# Nanobody swaps against a TerB family protein

The target is a TerB family tellurite resistance protein from Bacteroidales, possibly a single domain of it.

Target sequence: MNVIFNKQEKYAIVSVLIKIMEADGIIDPHEVEFLDRVLVDLNISEQEMEIIQEYDFGQDTAIIRQLSVEKLKIAKQLFTNMAESDGYSDPRELEIINTLGAL

Starting nanobody, numbered sequentially along the chain: QVQLVESGGGLVQPGGSLRLSCAASGFTRFYVYRGWYRQAPGKQRELVARFDSRGITDYADSVKGRFTISGDNAKNTVYLQMNSLKPEDTAVYYCNALKYEGLGGVRLVDYWGQGTQVTVSS

In silico complex, binder last:
Amino acid sequence: MNVIFNKQEKYAIVSVLIKIMEADGIIDPHEVEFLDRVLVDLNISEQEMEIIQEYDFGQDTAIIRQLSVEKLKIAKQLFTNMAESDGYSDPRELEIINTLGAL
Amino acid sequence: QVQLVESGGGLVQPGGSLRLSCAASGFTRFYVYRGWYRQAPGKQRELVARFDSRGITDYADSVKGRFTISGDNAKNTVYLQMNSLKPEDTAVYYCNALKYEGLGGVRLVDYWGQGTQVTVSS
Repeated sequence: MNVIFNKQEKYAIVSVLIKIMEADGIIDPHEVEFLDRVLVDLNISEQEMEIIQEYDFGQDTAIIRQLSVEKLKIAKQLFTNMAESDGYSDPRELEIINTLGAL
Repeated sequence: QVQLVESGGGLVQPGGSLRLSCAASGFTRFYVYRGWYRQAPGKQRELVARFDSRGITDYADSVKGRFTISGDNAKNTVYLQMNSLKPEDTAVYYCNALKYEGLGGVRLVDYWGQGTQVTVSS
């Protein structure tokens, strides 16, 4: 099934992935590698990353709340995959995912 | 791509103070370290001060108690407050960032500023 995210949806997803990756203050190479693969798949440029880094969690949440059931399922799987990319889920990463999972 | 621009160097008398600034532009996330190095003529570049992504700081023994590194996330700027300056602090000071880079692969990249001269002389 091909799911096409619009620009703002892509930005919110990537913004949440960055926040999960930075949640404990330790940048894990496996998380960076996972993010890079997502950026390639979503065709996100360096210029777009400058925009994305300015998104706050409230803005991210608002966009994610409006996703279709199919899109939300994919987004939640991406968030979970990021948190588990090093084989360990930090409580701070899980808190972000649980907040978005209540959506 | 990250660009680092230093400012605040100059000539100062022993015992004086200077504050160095390093402004970053571009995508400014995923730093492992941000900091300052220095290089005196004929010597190797050496660490002065750095902090990691959690804010844990590391100082060269020769500057502890005299230099303070800090950051302003809103301005993407790192500062080095240099107090009680000595002639042996004379060097070119370089801003540095070690960060993850890559679209399609993970790599660690050092970014360097152009350097700013600090001269401590009577």

Every structure and outcome here is a computer prediction, and none has been tested in the lab.

## The three CDR loops

What happens when the nanobody takes G26→K + F27→K + S53→V + G105→Q? In the parent, the best design so far, G26 hydrogen-bonds through its backbone to target Q53, and F27 rests on target I18, M49 and Q53. S53 hydrogen-bonds to the backbone of target G25, while G105 grazes target D36. The variant underperforms in silico and is dropped. It has no reliable pose, so contacts cannot show which swap is responsible.

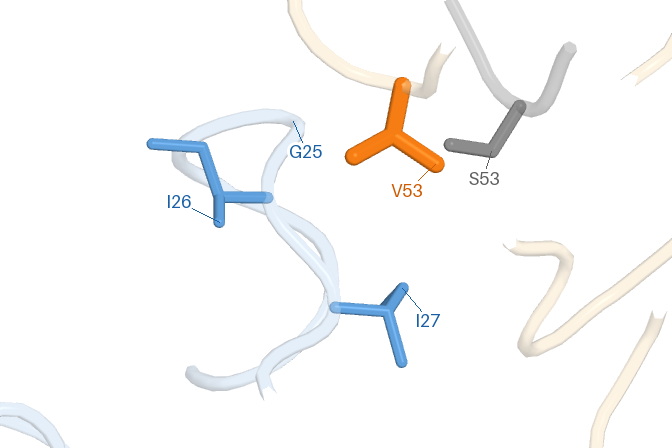
S53→V near target G25, I26 and I27, with the old side chain in gray, the new one in orange and target residues in blue. In every panel, a dashed line is a polar contact in that particular model; some don't hold up in repeat predictions, and the text doesn't count them.

How does R29→Y + F30→R + Y100→I + G104→K fare? In CDR1, R29 forms a salt bridge with target E22 and a hydrogen bond to the backbone of Q53, and F30 nestles against target I18, M21, E22, I27 and L35. In CDR3, Y100 covers target I27, P29 and V32, and G104 skims target D36. Predicted binding is weaker, and the parent stays. The variant cannot be placed with confidence. Removing a salt bridge while putting a charge on a greasy patch could be costly, though neither change is isolated.

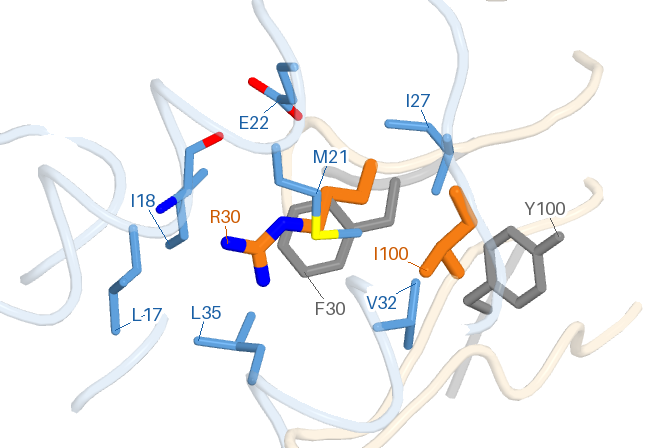
F30→R + Y100→I laid onto the parent's pose, near target I18, M21, E22, I27, V32 and L35.

What about G26→I + S53→L + Y100→F + G105→S? The glycines lie at target Q53 and D36, S53 bonds to target G25, and Y100 sits over target I27, P29 and V32. The set is predicted to destabilize the complex and is discarded. Its pose is uncertain. Phenylalanine keeps the ring at position 100, but with the other swaps present, this says little about the lost hydroxyl.

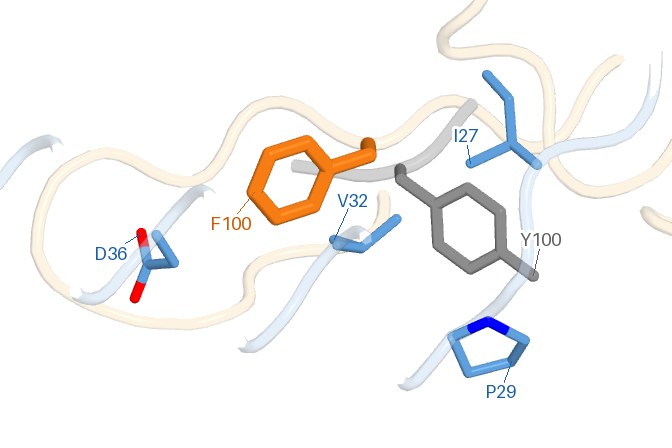
Y100→F beside target I27, P29, V32 and D36.

Where does R29→P + F30→Y + R54→Y + G102→N lead? R29 pairs with target E22, F30 occupies the patch around target M21, R54 leans on target G25 and I26, and G102 only brushes target D36. This variant underperforms the parent in silico, so the starting design remains. No dependable pose emerges. Proline cannot form a salt bridge and restricts the backbone, which is one possible cause among several.

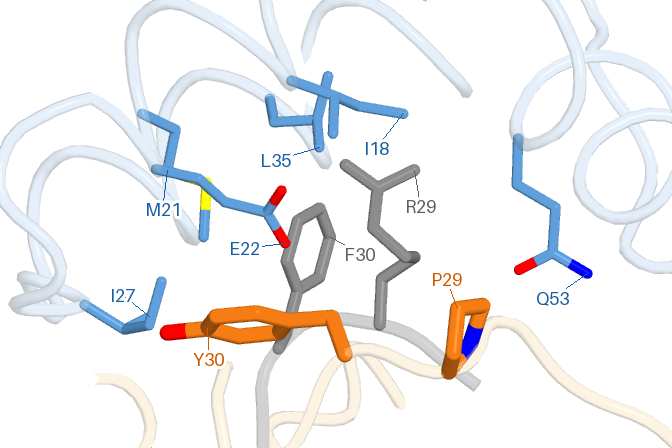
F30→Y + R29→P laid onto the parent's pose, near target I18, M21, E22, I27, L35 and Q53.

## CDR3 and the helix carrying target D36

What does G102→V do by itself? With no side chain, this CDR3 glycine hardly reaches target D36. Predicted binding is much stronger, and the variant becomes the parent. V102 settles against target D36 and L39, and the nanobody's V106 also gains contact with D36. A compact nonpolar side chain probably fills unused space along the helix, and its branching may steady the loop.

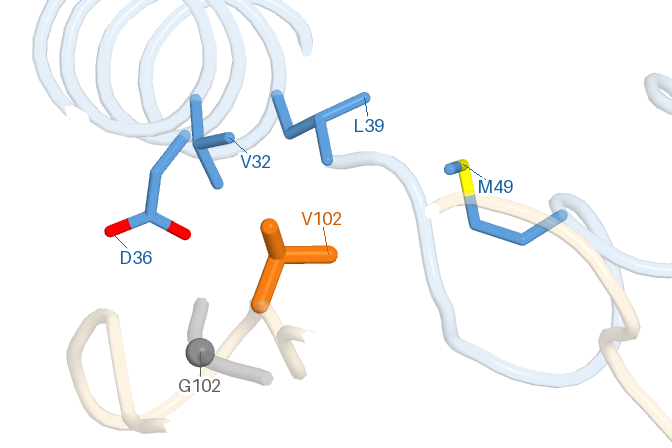
G102→V among target V32, D36, L39 and M49.

How does the new parent respond to G26→Y + T28→H + Y100→A + L103→W? G26 and T28 both hydrogen-bond to target Q53, and Y100 covers target I27, P29 and V32. L103 lies on target L39, S45 and E46, with its backbone bonded to D36. The variant underperforms by a wide margin in silico and is set aside. It has no trustworthy pose. Alanine may leave a gap and tryptophan may crowd the helix, but the effects cannot be separated.

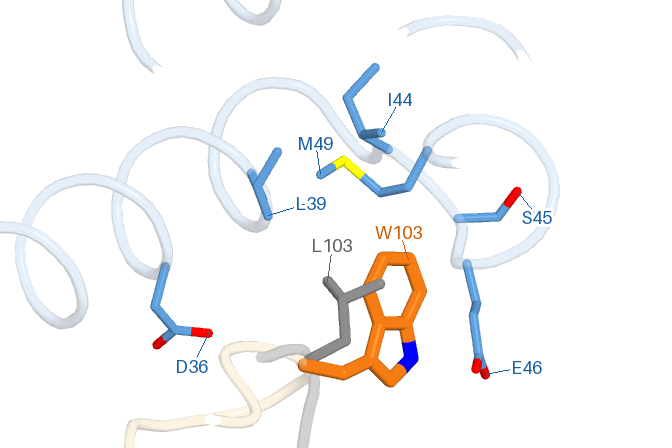
L103→W near target D36, L39, I44, S45, E46 and M49.

And G26→D + R29→Q + F30→I + Y100→R? G26 and R29 hold target Q53, and R29 also pairs with target E22. F30 contacts target I18, M21 and L35, while Y100 contacts target I27, P29 and V32. These swaps are predicted to destabilize the complex greatly, so the parent is kept. The binding position is unresolved. Losing the charge at 29 and adding one over nonpolar surface at 100 are both plausible liabilities.

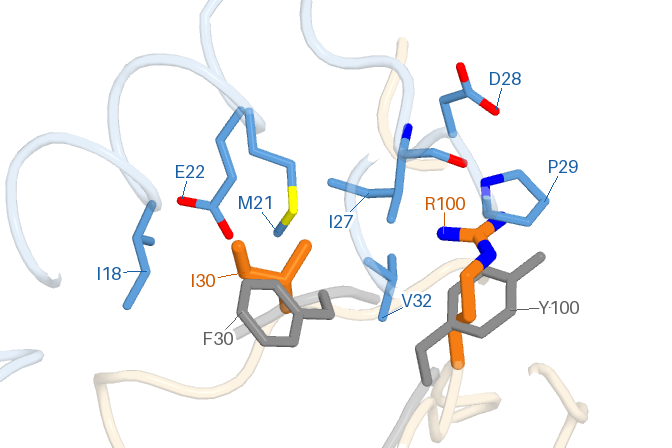
F30→I + Y100→R laid onto the parent's pose, near target I18, M21, E22, I27, P29 and V32.

What follows from F30→V + S53→N + Y100→V + V102→Y? The rings of F30 and Y100 cover the patches around target M21 and V32, S53 bonds to target G25, and V102 touches target D36 and L39. Predicted binding is far weaker, and nothing is carried forward. Again the model cannot settle on a pose. Shrinking both rings while enlarging position 102 may spoil the fit in several places.

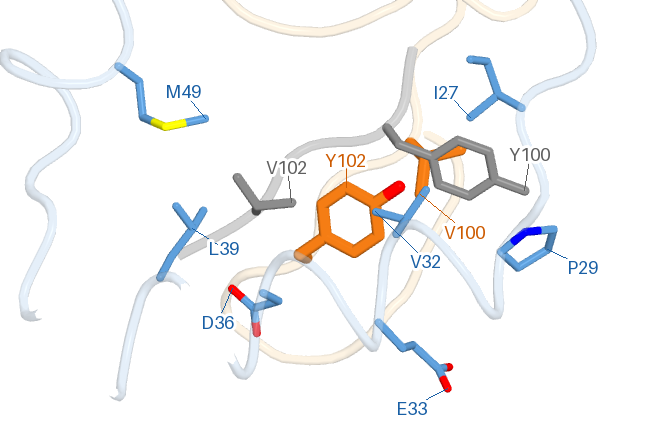
V102→Y + Y100→V laid onto the parent's pose, near target I27, P29, V32, E33, D36, L39 and M49.

What is the effect of V106→A? This CDR3 valine sits against target V32, E33 and D36. The variant outperforms the parent in silico and replaces it. A106 keeps target V32 and E33 but lets go of D36. Elsewhere, V102 reaches target L35, F30 reaches target I27, and Q1 rests on target E46. The smaller side chain seems to let the nanobody seat more closely.

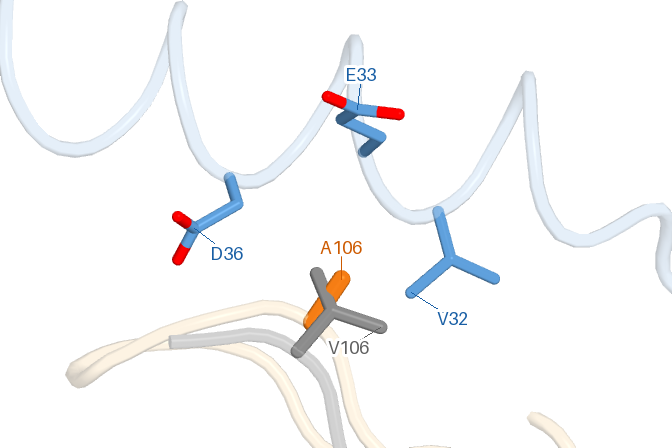
V106→A beside target V32, E33 and D36.

## The rim of the interface

What does S53→E change in CDR2? The serine hydrogen-bonds to the backbone of target G25. Predicted binding is essentially unchanged, and the parent stays. E53 makes only glancing contact with target G25, which suggests that the serine's bond contributes little. Exposed hydrogen bonds often add little because water can replace them.

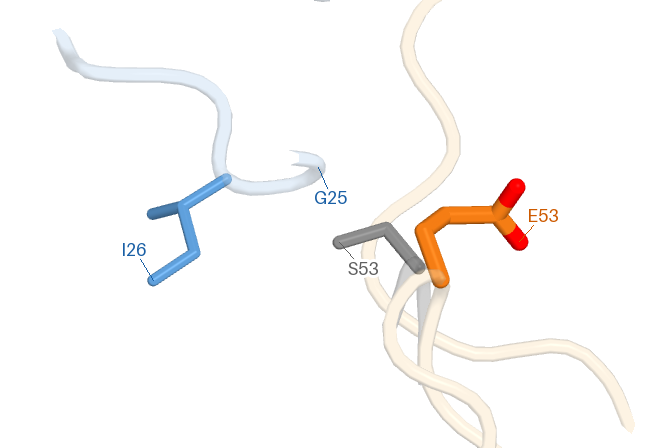
S53→E next to target G25 and I26.

What about reversing a CDR3 charge with R107→E? The arginine has no consistent contact with the target. The variant performs about as well as the parent in silico and is not adopted. E107 also stays clear of the target, which probably explains the tolerance. Other contacts shuffle: V102 trades target L35 for E46 and M49, F27 loses target I18, and E101 comes near the like-charged target E46.

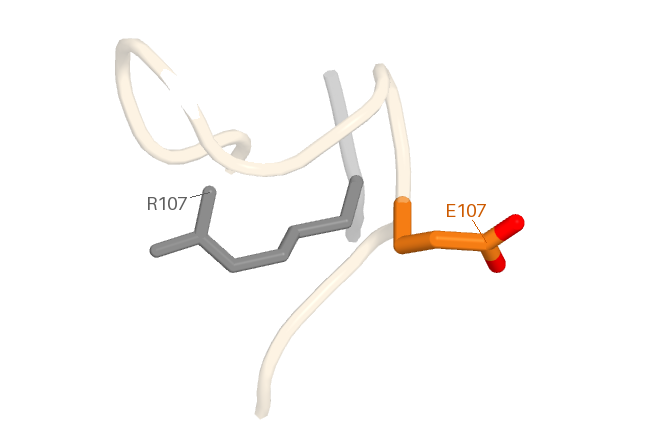
R107→E, with no target residue close enough to be drawn.

How does Y31→F fare? This CDR1 tyrosine barely reaches target I27. The predicted stability of the complex holds level, so the parent is retained. F31 makes the same faint contact, and the hydroxyl appears dispensable.

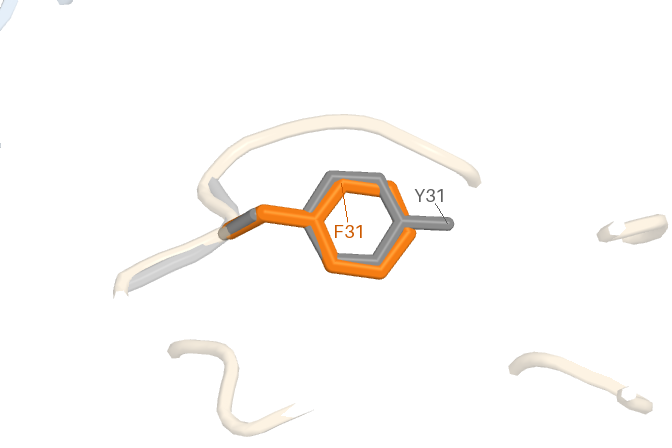
Y31→F, with no target residue near enough to appear.

## CDR1 and CDR3 across the target's helices

What comes of F27→Q + R29→H + F30→I + G105→R? F27 lies on target I18, M49 and Q53, and R29 holds target E22 and Q53. F30 fills the patch around target M21, and G105 grazes target D36. Predicted binding is much weaker, and the set is rejected. The nanobody shifts: Q27 and H29 have no lasting contacts, I30 lies on target E22, G25 and I27, and G26 loses its bond to target Q53. R105 gains a salt bridge with target D36 and touches V40, which apparently cannot make up for the disrupted CDR1 grip.

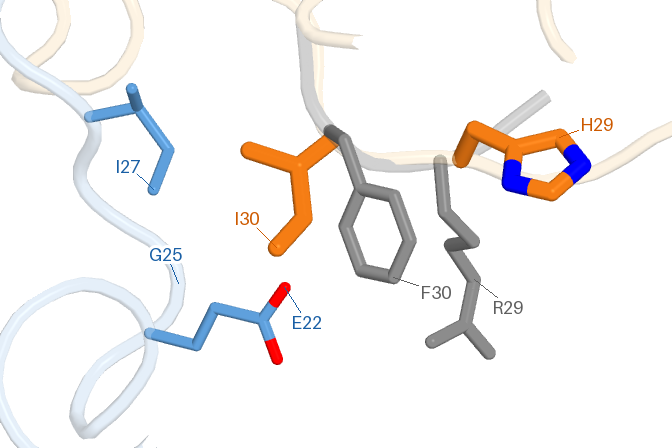
F30→I + R29→H near target E22, G25 and I27, with the old binder laid onto the new pose.

What does G105→R do alone? The glycine sits just within reach of target D36. This swap is predicted to destabilize the complex, so glycine stays. R105 scarcely touches target D36, and the salt bridge from the shifted pose is absent. V102 loses target L35, and E101 approaches the like-charged target E46. The loop may need glycine's flexibility or small size here.

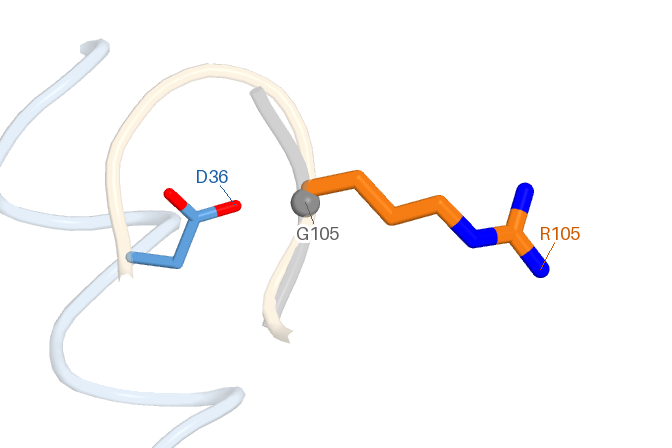
G105→R beside target D36.

How does F30→L + S53→E + G104→N + R107→E compare? F30 contacts target I18, M21, E22, I27 and L35, S53 bonds to target G25, G104 skims target D36, and R107 has no steady partner. The combination outperforms the parent in silico, and all four swaps are carried forward. L30 rests on target M21 and I27 and bonds through its backbone to E22. E53 lies against target G25, N104 makes a backbone hydrogen bond to target D36, and E107 remains free. R29 picks up target I18 as F27 loses it, though R29 also nears the positive target K19. S53→E and R107→E were each neutral alone, so the gain may come from the other swaps or from the combination.

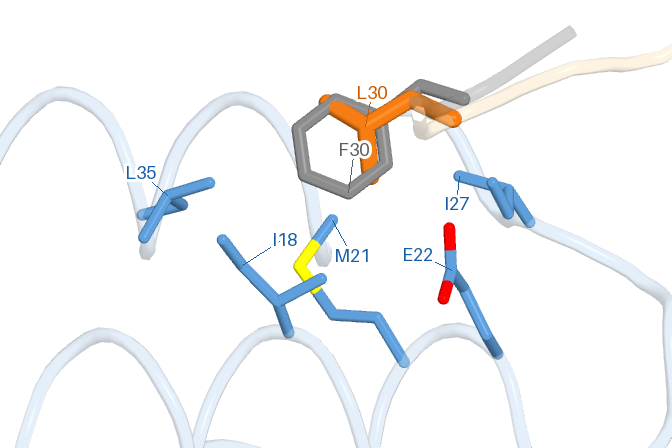
F30→L among target I18, M21, E22, I27 and L35.

What happens on going back with N104→G? The asparagine's backbone hydrogen-bonds to target D36. Predicted binding stays about the same, and the parent keeps N104. G104 barely meets target D36, so that bond seems to matter little. This leaves F30→L as a candidate for the previous gain, but it is never tested alone, and the swaps may act together.

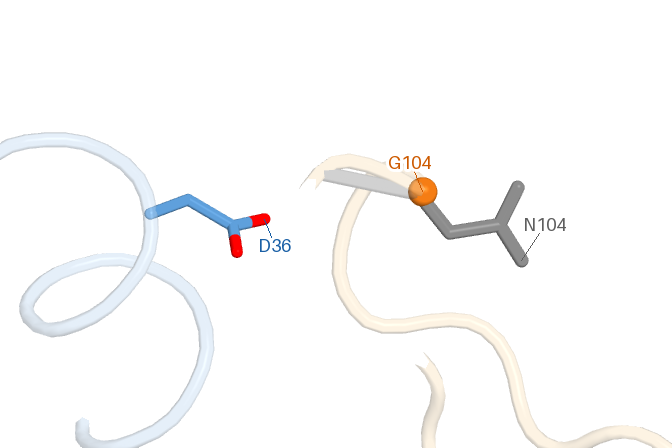
N104→G beside target D36.

What does Y31→K bring? The tyrosine has only a slight contact with target I27. The variant severely underperforms in silico and is discarded. No confident placement is found, and so small a contact does not explain the loss. Since phenylalanine was tolerated, the ring may support the shape of CDR1, or a charge may be unwelcome here.

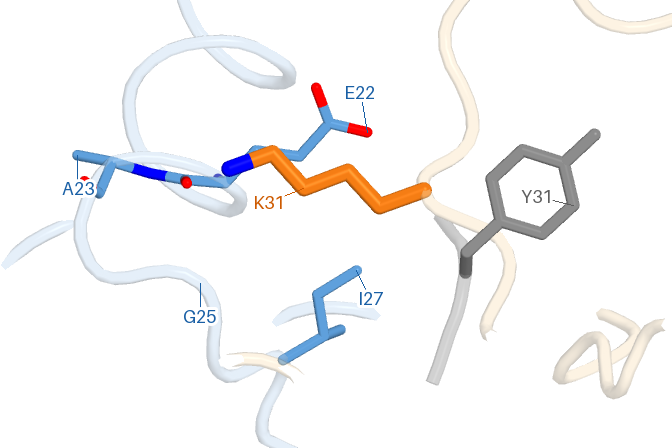
Y31→K laid onto the parent's pose, near target E22, A23, G25 and I27.

And F27→K on its own? The ring rests on target M49 and Q53. The swap is predicted to destabilize the complex substantially, so the parent stands. K27 forms a salt bridge with target E46 and lies along E50 and Q53, but it leaves M49. G26 and T28 lose their hydrogen bonds to target Q53, although R29 gains one through its backbone. The ring probably both covers nonpolar surface and positions CDR1, which an exposed salt bridge does not replace.

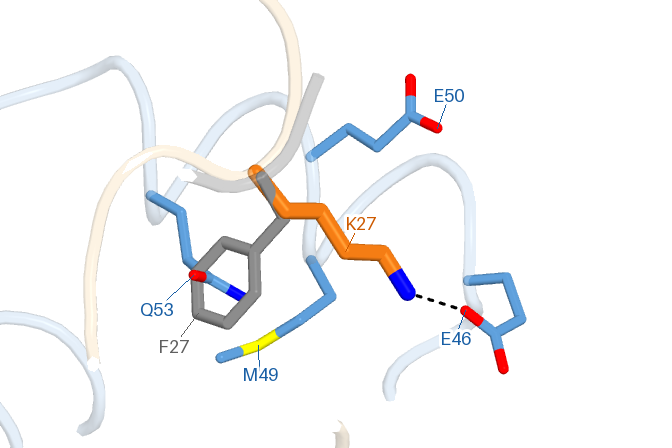
F27→K near target E46, M49, E50 and Q53.

## The whole interface

The best design comes from the round that introduced L30, and it carries F30→L + S53→E + G102→V + G104→N + V106→A + R107→E. It far outperforms the starting nanobody in silico, and its interface is predicted with confidence.

Final sequence: QVQLVESGGGLVQPGGSLRLSCAASGFTRLYVYRGWYRQAPGKQRELVARFDERGITDYADSVKGRFTISGDNAKNTVYLQMNSLKPEDTAVYYCNALKYEVLNGAELVDYWGQGTQVTVSS

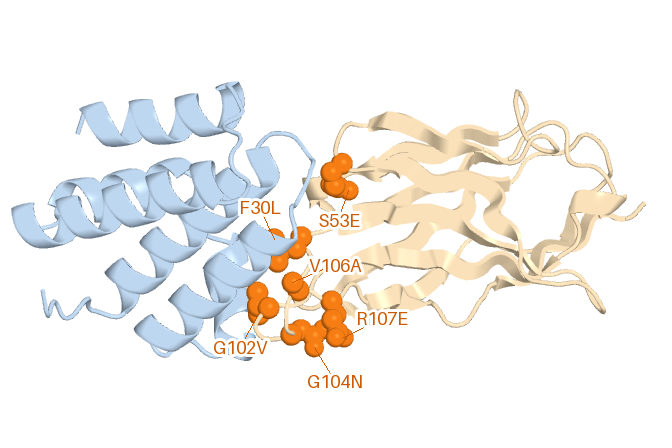
The final complex, with the target in pale blue, the nanobody in pale orange and side chains that differ from the start as orange spheres.

In CDR1, the predictions favor a ring at 27 against target M49 and Q53, with G26 and T28 hydrogen-bonding to Q53. R29 pairs with target E22, and a nonpolar residue, leucine in the best design, covers target M21 and I27 from position 30. Position 31 accepts tyrosine or phenylalanine.

In CDR3, they favor compact nonpolar side chains: valine at 102 against target L39, E46 and M49, and alanine at 106 against target P29, V32 and E33. The backbone of positions 103 to 105 hydrogen-bonds to target D36, with glycine preferred over arginine at 105. Y100, over target I27 and V32, and L103, on target L39, are sensible to keep, though like R29 they were only changed alongside other residues. Positions 53, 104 and 107 tolerate the single swaps tried.

The predictions argue against lysine at 27 or 31 and arginine at 105. Although this face of the target is acidic, they favor close nonpolar fit and backbone hydrogen bonds over extra positive charge at those positions.